# Minibinder design against CmtR

CmtR is a helix-turn-helix transcriptional regulator from Dermatophilus congolensis. Its binding site here spans helices, strands and loops, with small hydrophobic patches flanked by arginines.

Target sequence: MTSAPTASASPSTSHSEADTTAVLIFRSFADRTRLTIIRRLLLGEQRVVELVNHLGLAQSTVSAHIACMRQSCLLHIRHEGRSTYYSLAAPELTRSLLHAAESLIDSLGAITDPRAAEADA

Starting binder, a 63-residue helical protein: DEYIDVFLGDAEYFFDKAEAEGKSSEESFERAVDEAIAFAKSQSSEKPDYDEAKRLFREVLSR

The two are predicted to dock like this:
Amino acid sequence: MTSAPTASASPSTSHSEADTTAVLIFRSFADRTRLTIIRRLLLGEQRVVELVNHLGLAQSTVSAHIACMRQSCLLHIRHEGRSTYYSLAAPELTRSLLHAAESLIDSLGAITDPRAAEADA
Amino acid sequence: DEYIDVFLGDAEYFFDKAEAEGKSSEESFERAVDEAIAFAKSQSSEKPDYDEAKRLFREVLSR
Repeated sequence: MTSAPTASASPSTSHSEADTTAVLIFRSFADRTRLTIIRRLLLGEQRVVELVNHLGLAQSTVSAHIACMRQSCLLHIRHEGRSTYYSLAAPELTRSLLHAAESLIDSLGAITDPRAAEADA
Repeated sequence: DEYIDVFLGDAEYFFDKAEAEGKSSEESFERAVDEAIAFAKSQSSEKPDYDEAKRLFREVLSR
């Protein structure tokens, strides 16, 4: 398929698009506080007050991360009476991604672990 | 415009907080709208319709 003009004539466009999308996804998870919120949401839906209280975060911090996650399409929003509940849009995929990241960390841990680095260095 | 979902969650938070501080229902409403709109404006890419947001929160409270 040398007629893959997409690869040669529009080089790297589809690979670049996949990488661009992957970067946006990784950026959506690349914040310590946001990861903490995401892990809390894996346990179930939460209101702002519950995130503030359970995580010890300022309201403005919670709301900024919620807005970011909303813009990244990571959230579902449910309104009931005067309450607004936030949940993960794809909780099982999010759980799988975090598990894969943990596996990668474990694979790299012998090199980056301070105890392992001291022993092997 | 998706700011309404975040606005309503923030307004709920500030309304409940103001009520817990002993504010009247009207004071709590005004505080909640003002605080939640101020946050929405700080998110720069959104242009909240203040009147619509206020009306929606008042409707929510009447439920």

Nothing here is measured in a lab: the structures are predicted, and each effect is judged from the modelled interface. Every substitution is in the binder, and each mutant is compared with the parent, the best design up to that point. The parent changes only where stated.

## The centre of the first helix and its flanks

Glu2 to Ser, Tyr13 to Arg and Glu46 to Val are together predicted to be severely damaging. The mutant has no reliable placement. In the parent, Glu2 lies against target Arg70, Glu46 makes no steady contact, and Tyr13 covers target Val48, Val49, Val52 and Gln59. A charge probably suits that valine patch poorly.

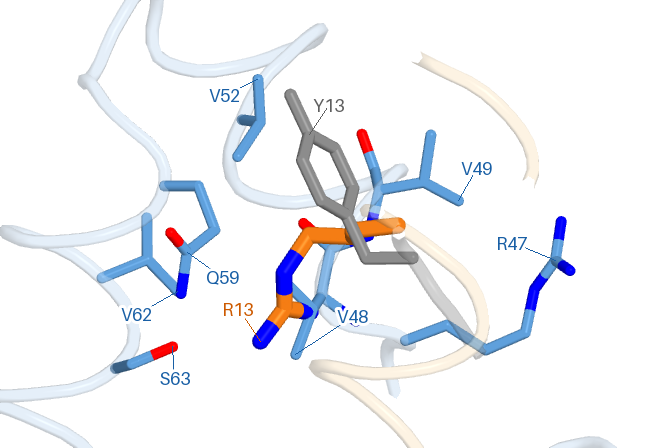
Tyr13 to Arg, overlaid on the parent's pose, with the old side chain gray, the new one orange and target residues, including Val48, Val49 and Val52, blue. These views use one predicted model apiece and draw its polar contacts as dashes; some don't hold up in repeat predictions, and the text doesn't count them.

Asp5 to Ser, Asp10 to Leu and Tyr13 to Phe are also predicted to be very damaging, leaving the binding mode uncertain. Phe keeps the ring, but the other substitutions remove carboxylates that engage target Arg70 and His79 (Asp5) and Gln59 and Ser63 (Asp10). Any of these changes could be responsible.

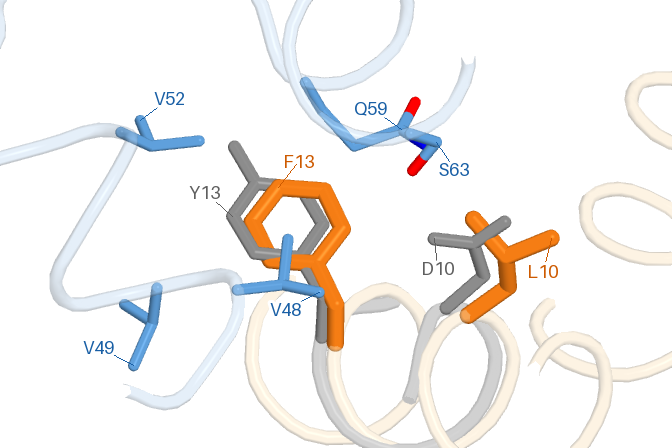
Tyr13 to Phe and Asp10 to Leu, overlaid on the parent's pose, near target Val48, Gln59 and Ser63.

Pairing Glu12 to Asp with Leu61 to Glu is predicted to be advantageous, and this mutant becomes the parent. Asp12 keeps the salt bridge to target Arg47 and the hydrogen bond to the target's Thr84 backbone, though not the one to Ser83. Glu61 only grazes target Arg82, where Leu rested, while binder Phe57 and Val60 gain contacts with target Arg82 and Gly81 respectively. The shorter acid may let the binder settle against this loop.

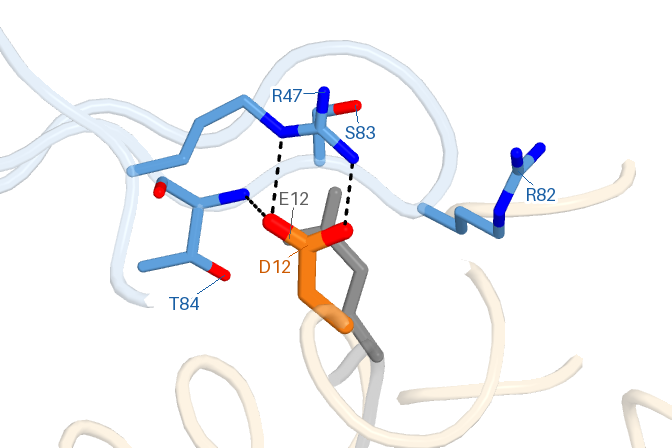
Glu12 to Asp beside target Arg47, Arg82, Ser83 and Thr84.

Asp10 to Asn with Phe39 to Asn is predicted to be damaging. Asn10 preserves the hydrogen bonds to target Gln59 and Ser63. Asn39, in the second helix, trades the ring's contact with target Ser60 and Ser63 for a hydrogen bond to Gln59, perhaps a poor exchange for the covered surface.

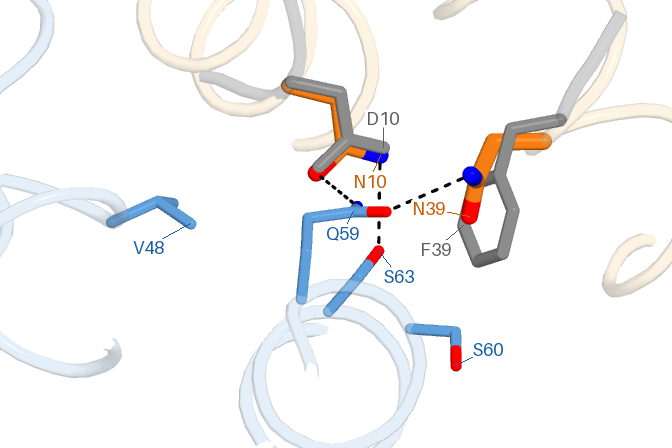
Phe39 to Asn and Asp10 to Asn beside target Gln59, Ser60 and Ser63.

For Tyr13 to Leu with Phe39 to Asp, the predicted effect is heavily damaging. No dependable complex emerges. The rings over the target's valine patch and serines disappear together, so their contributions cannot be separated.

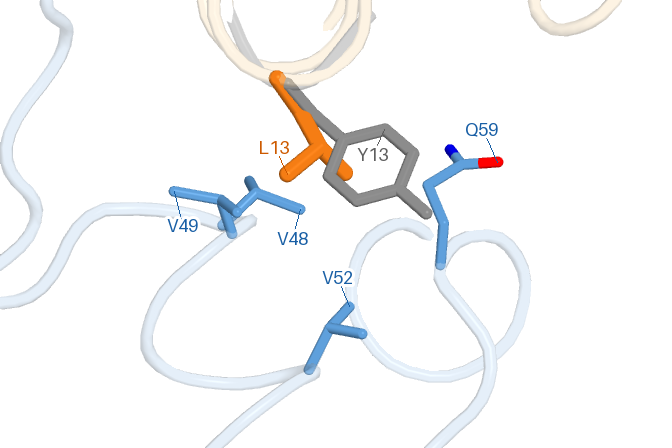
Tyr13 to Leu, overlaid on the parent's pose, near target Val48, Val49, Val52 and Gln59.

## The target's strands and the Arg82 loop

Leu8 to Asn, Phe15 to Tyr and Glu19 to Gln are predicted to be damaging as a set. Tyr15 still leans on target Arg82, but Gln19 loses the salt bridge to it. Asn8 merely brushes target His79, suggesting that a polar amide replaces leucine poorly against that ring.

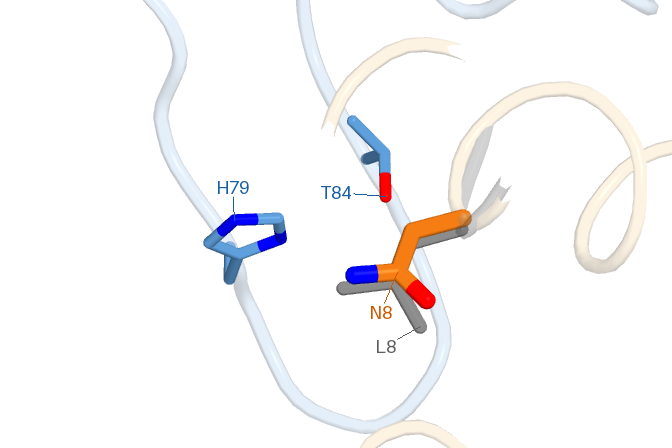
Leu8 to Asn beside target His79 and Thr84.

Gly9 to Ala, Asp12 to Glu and Glu61 to Leu give a mutant predicted to be severely damaging. Its position on the target is unresolved. The latter two substitutions restore starting residues, so Ala9 alone distinguishes it from the starting binder. Gly9 sits close to target Val48, Thr84 and Tyr86, where even a methyl group may not fit.

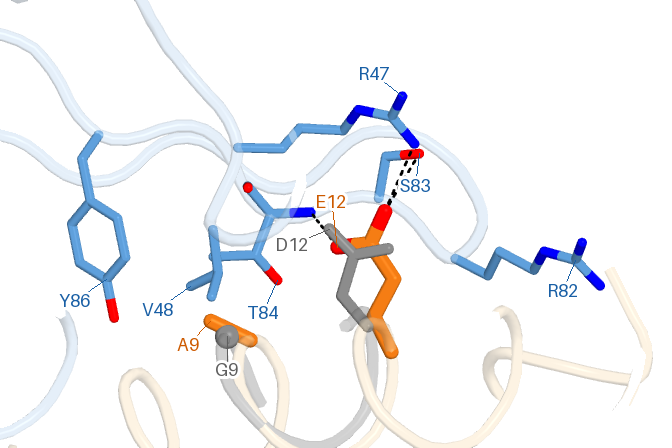
Asp12 to Glu and Gly9 to Ala near target Arg47, Val48, Thr84 and Tyr86.

## Target Arg70 and the neighbouring helix surface

Taken together, Asp5 to Glu, Val6 to Glu and Asp10 to Glu are predicted to be strongly damaging. Glu5 loses the salt bridge to target Arg70 and the backbone hydrogen bond to target Tyr86. Glu6 picks up the bridge but places a charge against target Ala67, and Glu10 keeps its hydrogen bonds. The larger acids may crowd this surface.

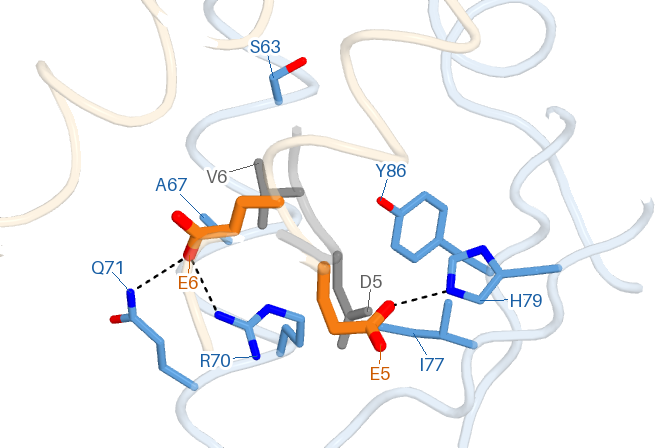
Asp5 to Glu and Val6 to Glu near target Ala67, Arg70, Ile77 and His79.

Asp5 to Asn, Asp16 to Glu and Glu61 to Asp are predicted to be tolerated, with no clear gain, so the parent stays. Asn5 gives up the bridge to target Arg70, but binder Glu2 forms one. Glu16 keeps its bridge to target Arg47 and reaches Val49, while Asp61 pairs with target Arg82. Gains and losses may cancel.

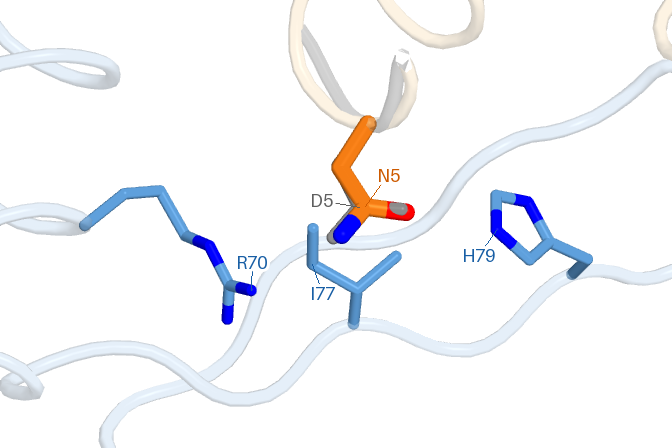
Asp5 to Asn beside target Arg70, Ile77 and His79.

The combination of Val6 to Ala, Asp16 to Glu and Phe39 to Leu is predicted to be very damaging. Glu16 behaves as before, but Ala6 leaves target Ala67, Leu39 leaves target Ser63, and binder Asp5 loses its bond to target Tyr86. The smaller hydrophobic side chains probably fill the interface less well.

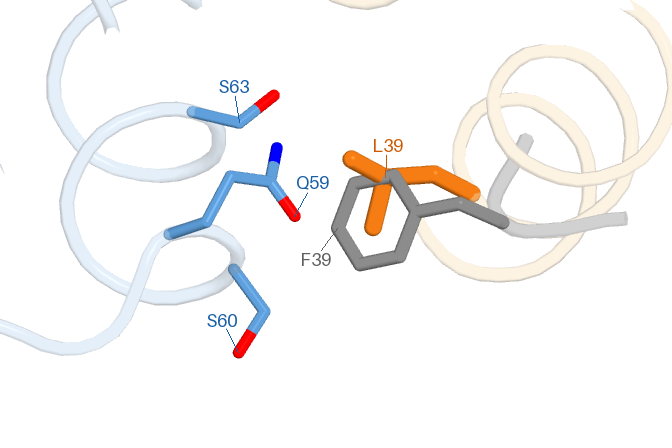
Phe39 to Leu beside target Gln59, Ser60 and Ser63.

Glu2 to Asp, Val6 to Leu and Phe15 to Tyr are predicted to be advantageous, and all enter the parent. Asp2 forms a salt bridge with target Arg70, Leu6 spans target Ala67 and Arg70, and Tyr15 stays on target Arg82. Hydrogen bonds to target Tyr86 and Gln59 are lost. Fuller packing and charge pairing around Arg70 plausibly outweigh them.

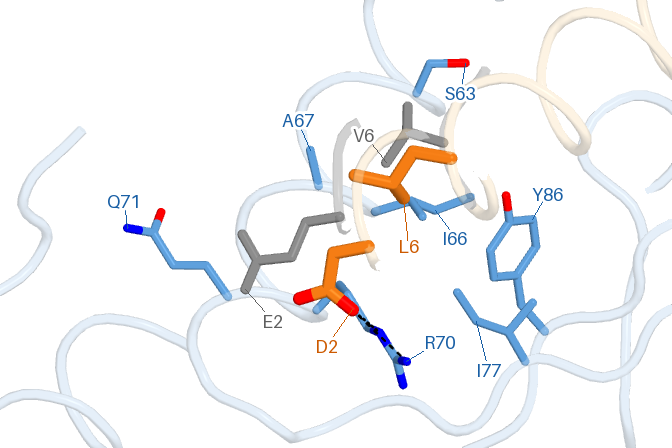
Val6 to Leu and Glu2 to Asp near target Ala67 and Arg70.

## Around target Arg47 and Arg82

Gly9 to Asn, Tyr15 to Phe and Asp16 to Glu are predicted to be highly damaging. The model cannot place this mutant with confidence. Phe15 and Glu16 have both appeared in a tolerated mutant, which points to crowding by Asn9.

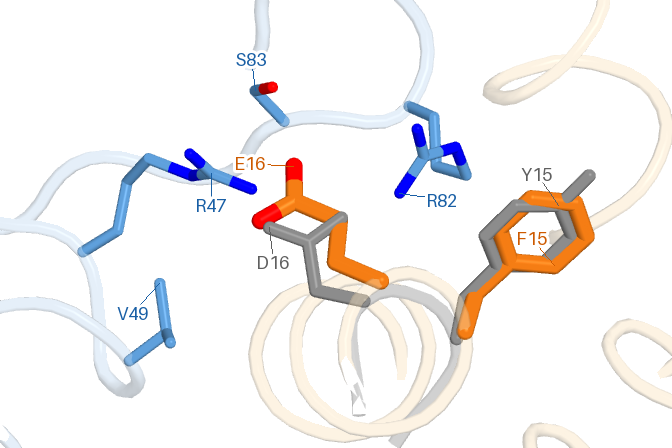
Asp16 to Glu and Tyr15 to Phe, overlaid on the parent's pose, near target Arg47, Val49 and Arg82.

With Gly9 to Asp, Asp12 to Glu and Tyr15 to Leu, the prediction is again severely damaging. The binding mode is undefined. Position 9 once more gains a side chain, though lengthening Asp12, which now bridges target Arg47 and Arg82, and removing the ring at 15 may contribute.

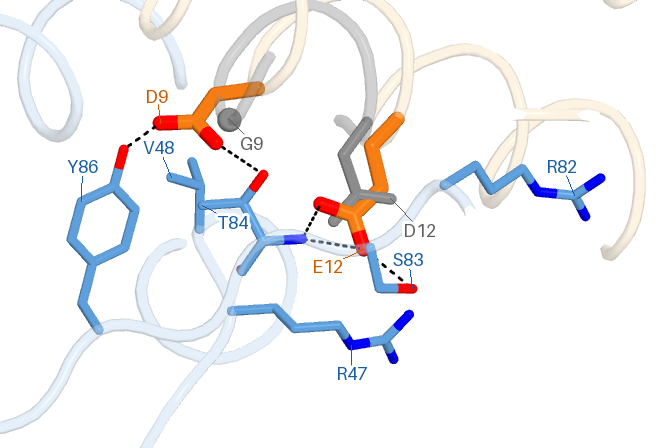
Asp12 to Glu and Gly9 to Asp near target Arg47, Val48, Arg82 and Thr84.

Asp5 to Leu, Asp12 to Phe and Glu46 to Ala are predicted to be greatly damaging, and yield no trustworthy arrangement. Glu46 has no steady contact, but the aspartates pair with target Arg70, Arg47 and Arg82. Hydrophobic replacements cannot balance those charges, a likely cause.

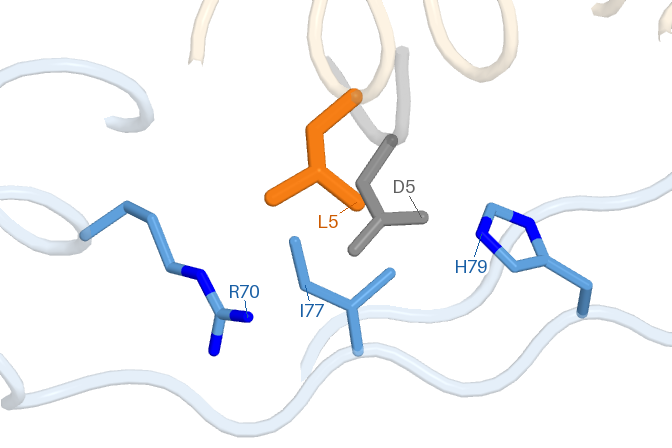
Asp5 to Leu, overlaid on the parent's pose, near target Arg70, Ile77 and His79.

Lengthening two acids, Asp12 to Glu and Asp16 to Glu, is predicted to be damaging. Both keep target Arg47 but release target Arg82, and a regained hydrogen bond from Glu12 to target Ser83 apparently does not compensate.

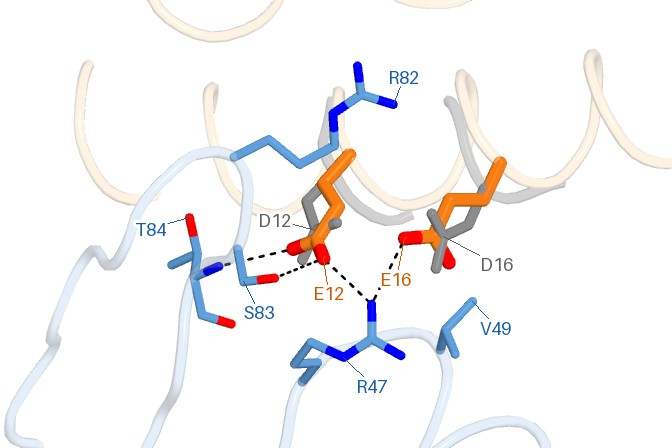
Asp12 to Glu and Asp16 to Glu beside target Arg47, Arg82 and Ser83.

## Along the length of the first helix

Asp2 to Glu with Glu19 to Arg is predicted to be tolerated, ranking level with the parent, which is retained. Glu2 loses the bridge to target Arg70, and Arg19 gives up what was only a faint contact with target Arg82. These outer positions seem to matter little in this parent.

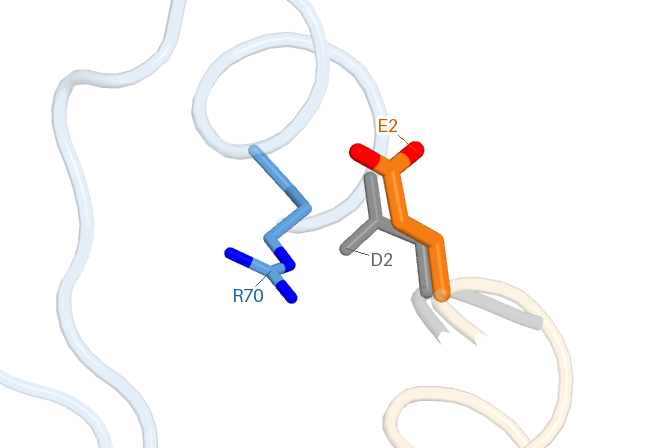
Asp2 to Glu beside target Arg70.

Leu8 to Ile and Phe14 to Trp, though conservative, are predicted to be severely damaging. No convincing complex results. The original side chains rest on target His79 and Gln59 respectively, and either altered branching or a larger ring could spoil the fit.

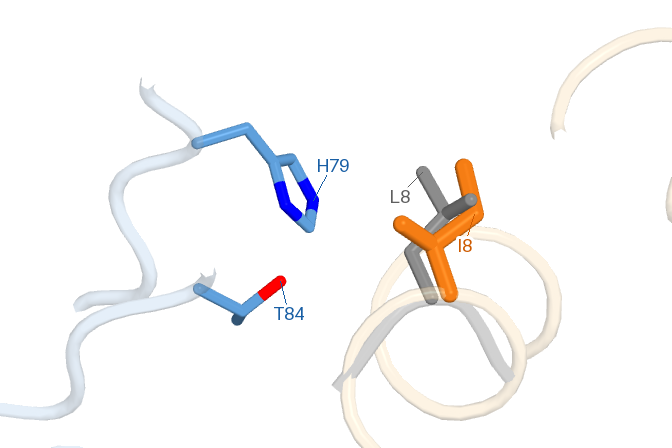
Leu8 to Ile beside target His79 and Thr84.

A large damaging effect is predicted for Leu6 to Lys with Tyr15 to Gln. Lys6 abandons target Ala67 and Arg70 for a hydrogen bond to Ser63, while Gln15 still contacts target Arg82. Small gains elsewhere seem not to offset the lost hydrophobic packing and a positive charge near Arg70.

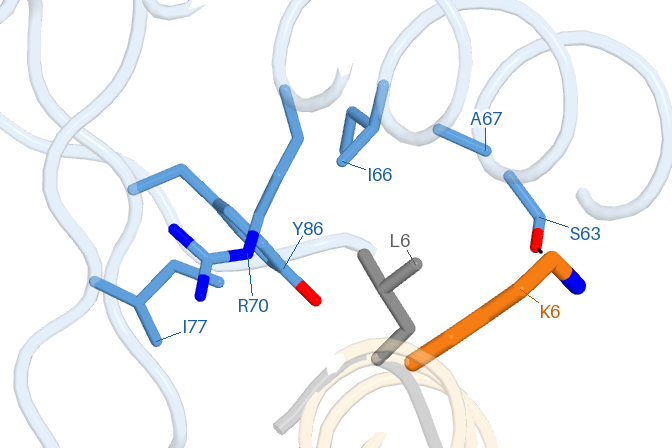
Leu6 to Lys near target Ser63, Ala67 and Arg70.

Asp16 to Glu, Val33 to Ala and Lys47 to Asn are predicted to be advantageous, and are kept. Glu16 bridges target Arg47 and Arg82 and adds contact with target Val49, this time alongside binder Asp12. Binder positions 33 and 47 make no steady target contact, so any part they play is unexplained.

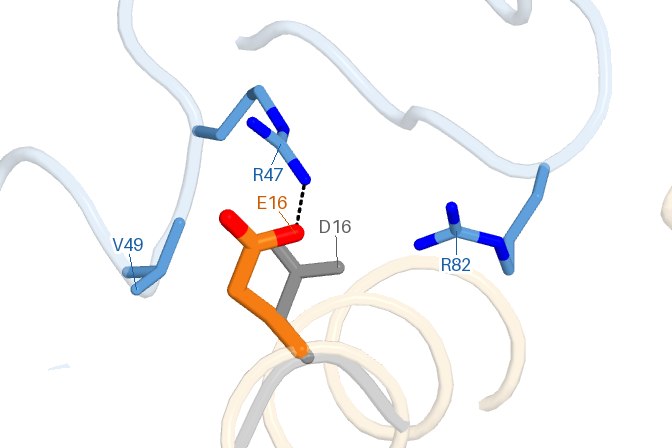
Asp16 to Glu beside target Arg47, Val49 and Arg82.

## The whole interface

That last mutant is the best overall, with a confidently modelled interface that ranks far above the starting one. It carries Asp2, Leu6, Asp12, Tyr15, Glu16, Ala33, Asn47 and Glu61.

Final sequence: DDYIDLFLGDADYFYEKAEAEGKSSEESFERAADEAIAFAKSQSSENPDYDEAKRLFREVESR

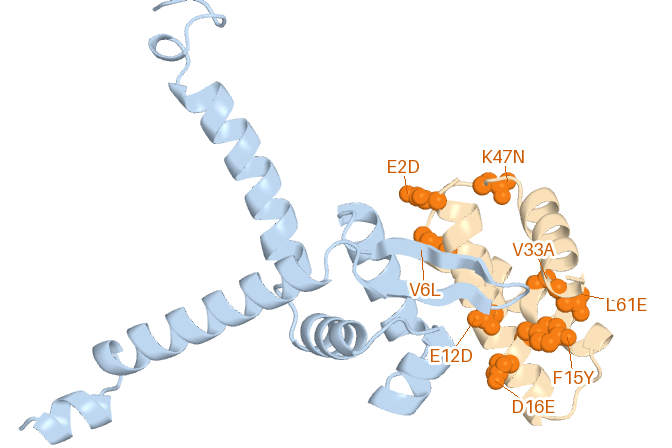
The final complex, with the target pale blue, the binder pale orange and side chains that differ from the start as orange spheres.

Because substitutions come in groups, most preferences are inferred. The predictions favor a first helix that presents acids to the target's arginines: Asp5, supported by Asp2, at Arg70, and a short Asp12 with Glu16 at Arg47 and Arg82.

They also favor well-fitted hydrophobic side chains: Leu6 on target Ala67, Leu8 on target His79, Tyr13 on the valine patch, Phe14 on target Gln59, an aromatic ring at 15 on target Arg82, and Phe39 over target Ser60 and Ser63. Asp10 supplies a hydrogen bond to target Ser63.

The changes to avoid are any side chain in place of Gly9, charged or smaller residues at binder positions 6, 13 and 39, and hydrophobic replacements for the acids at 5 and 12.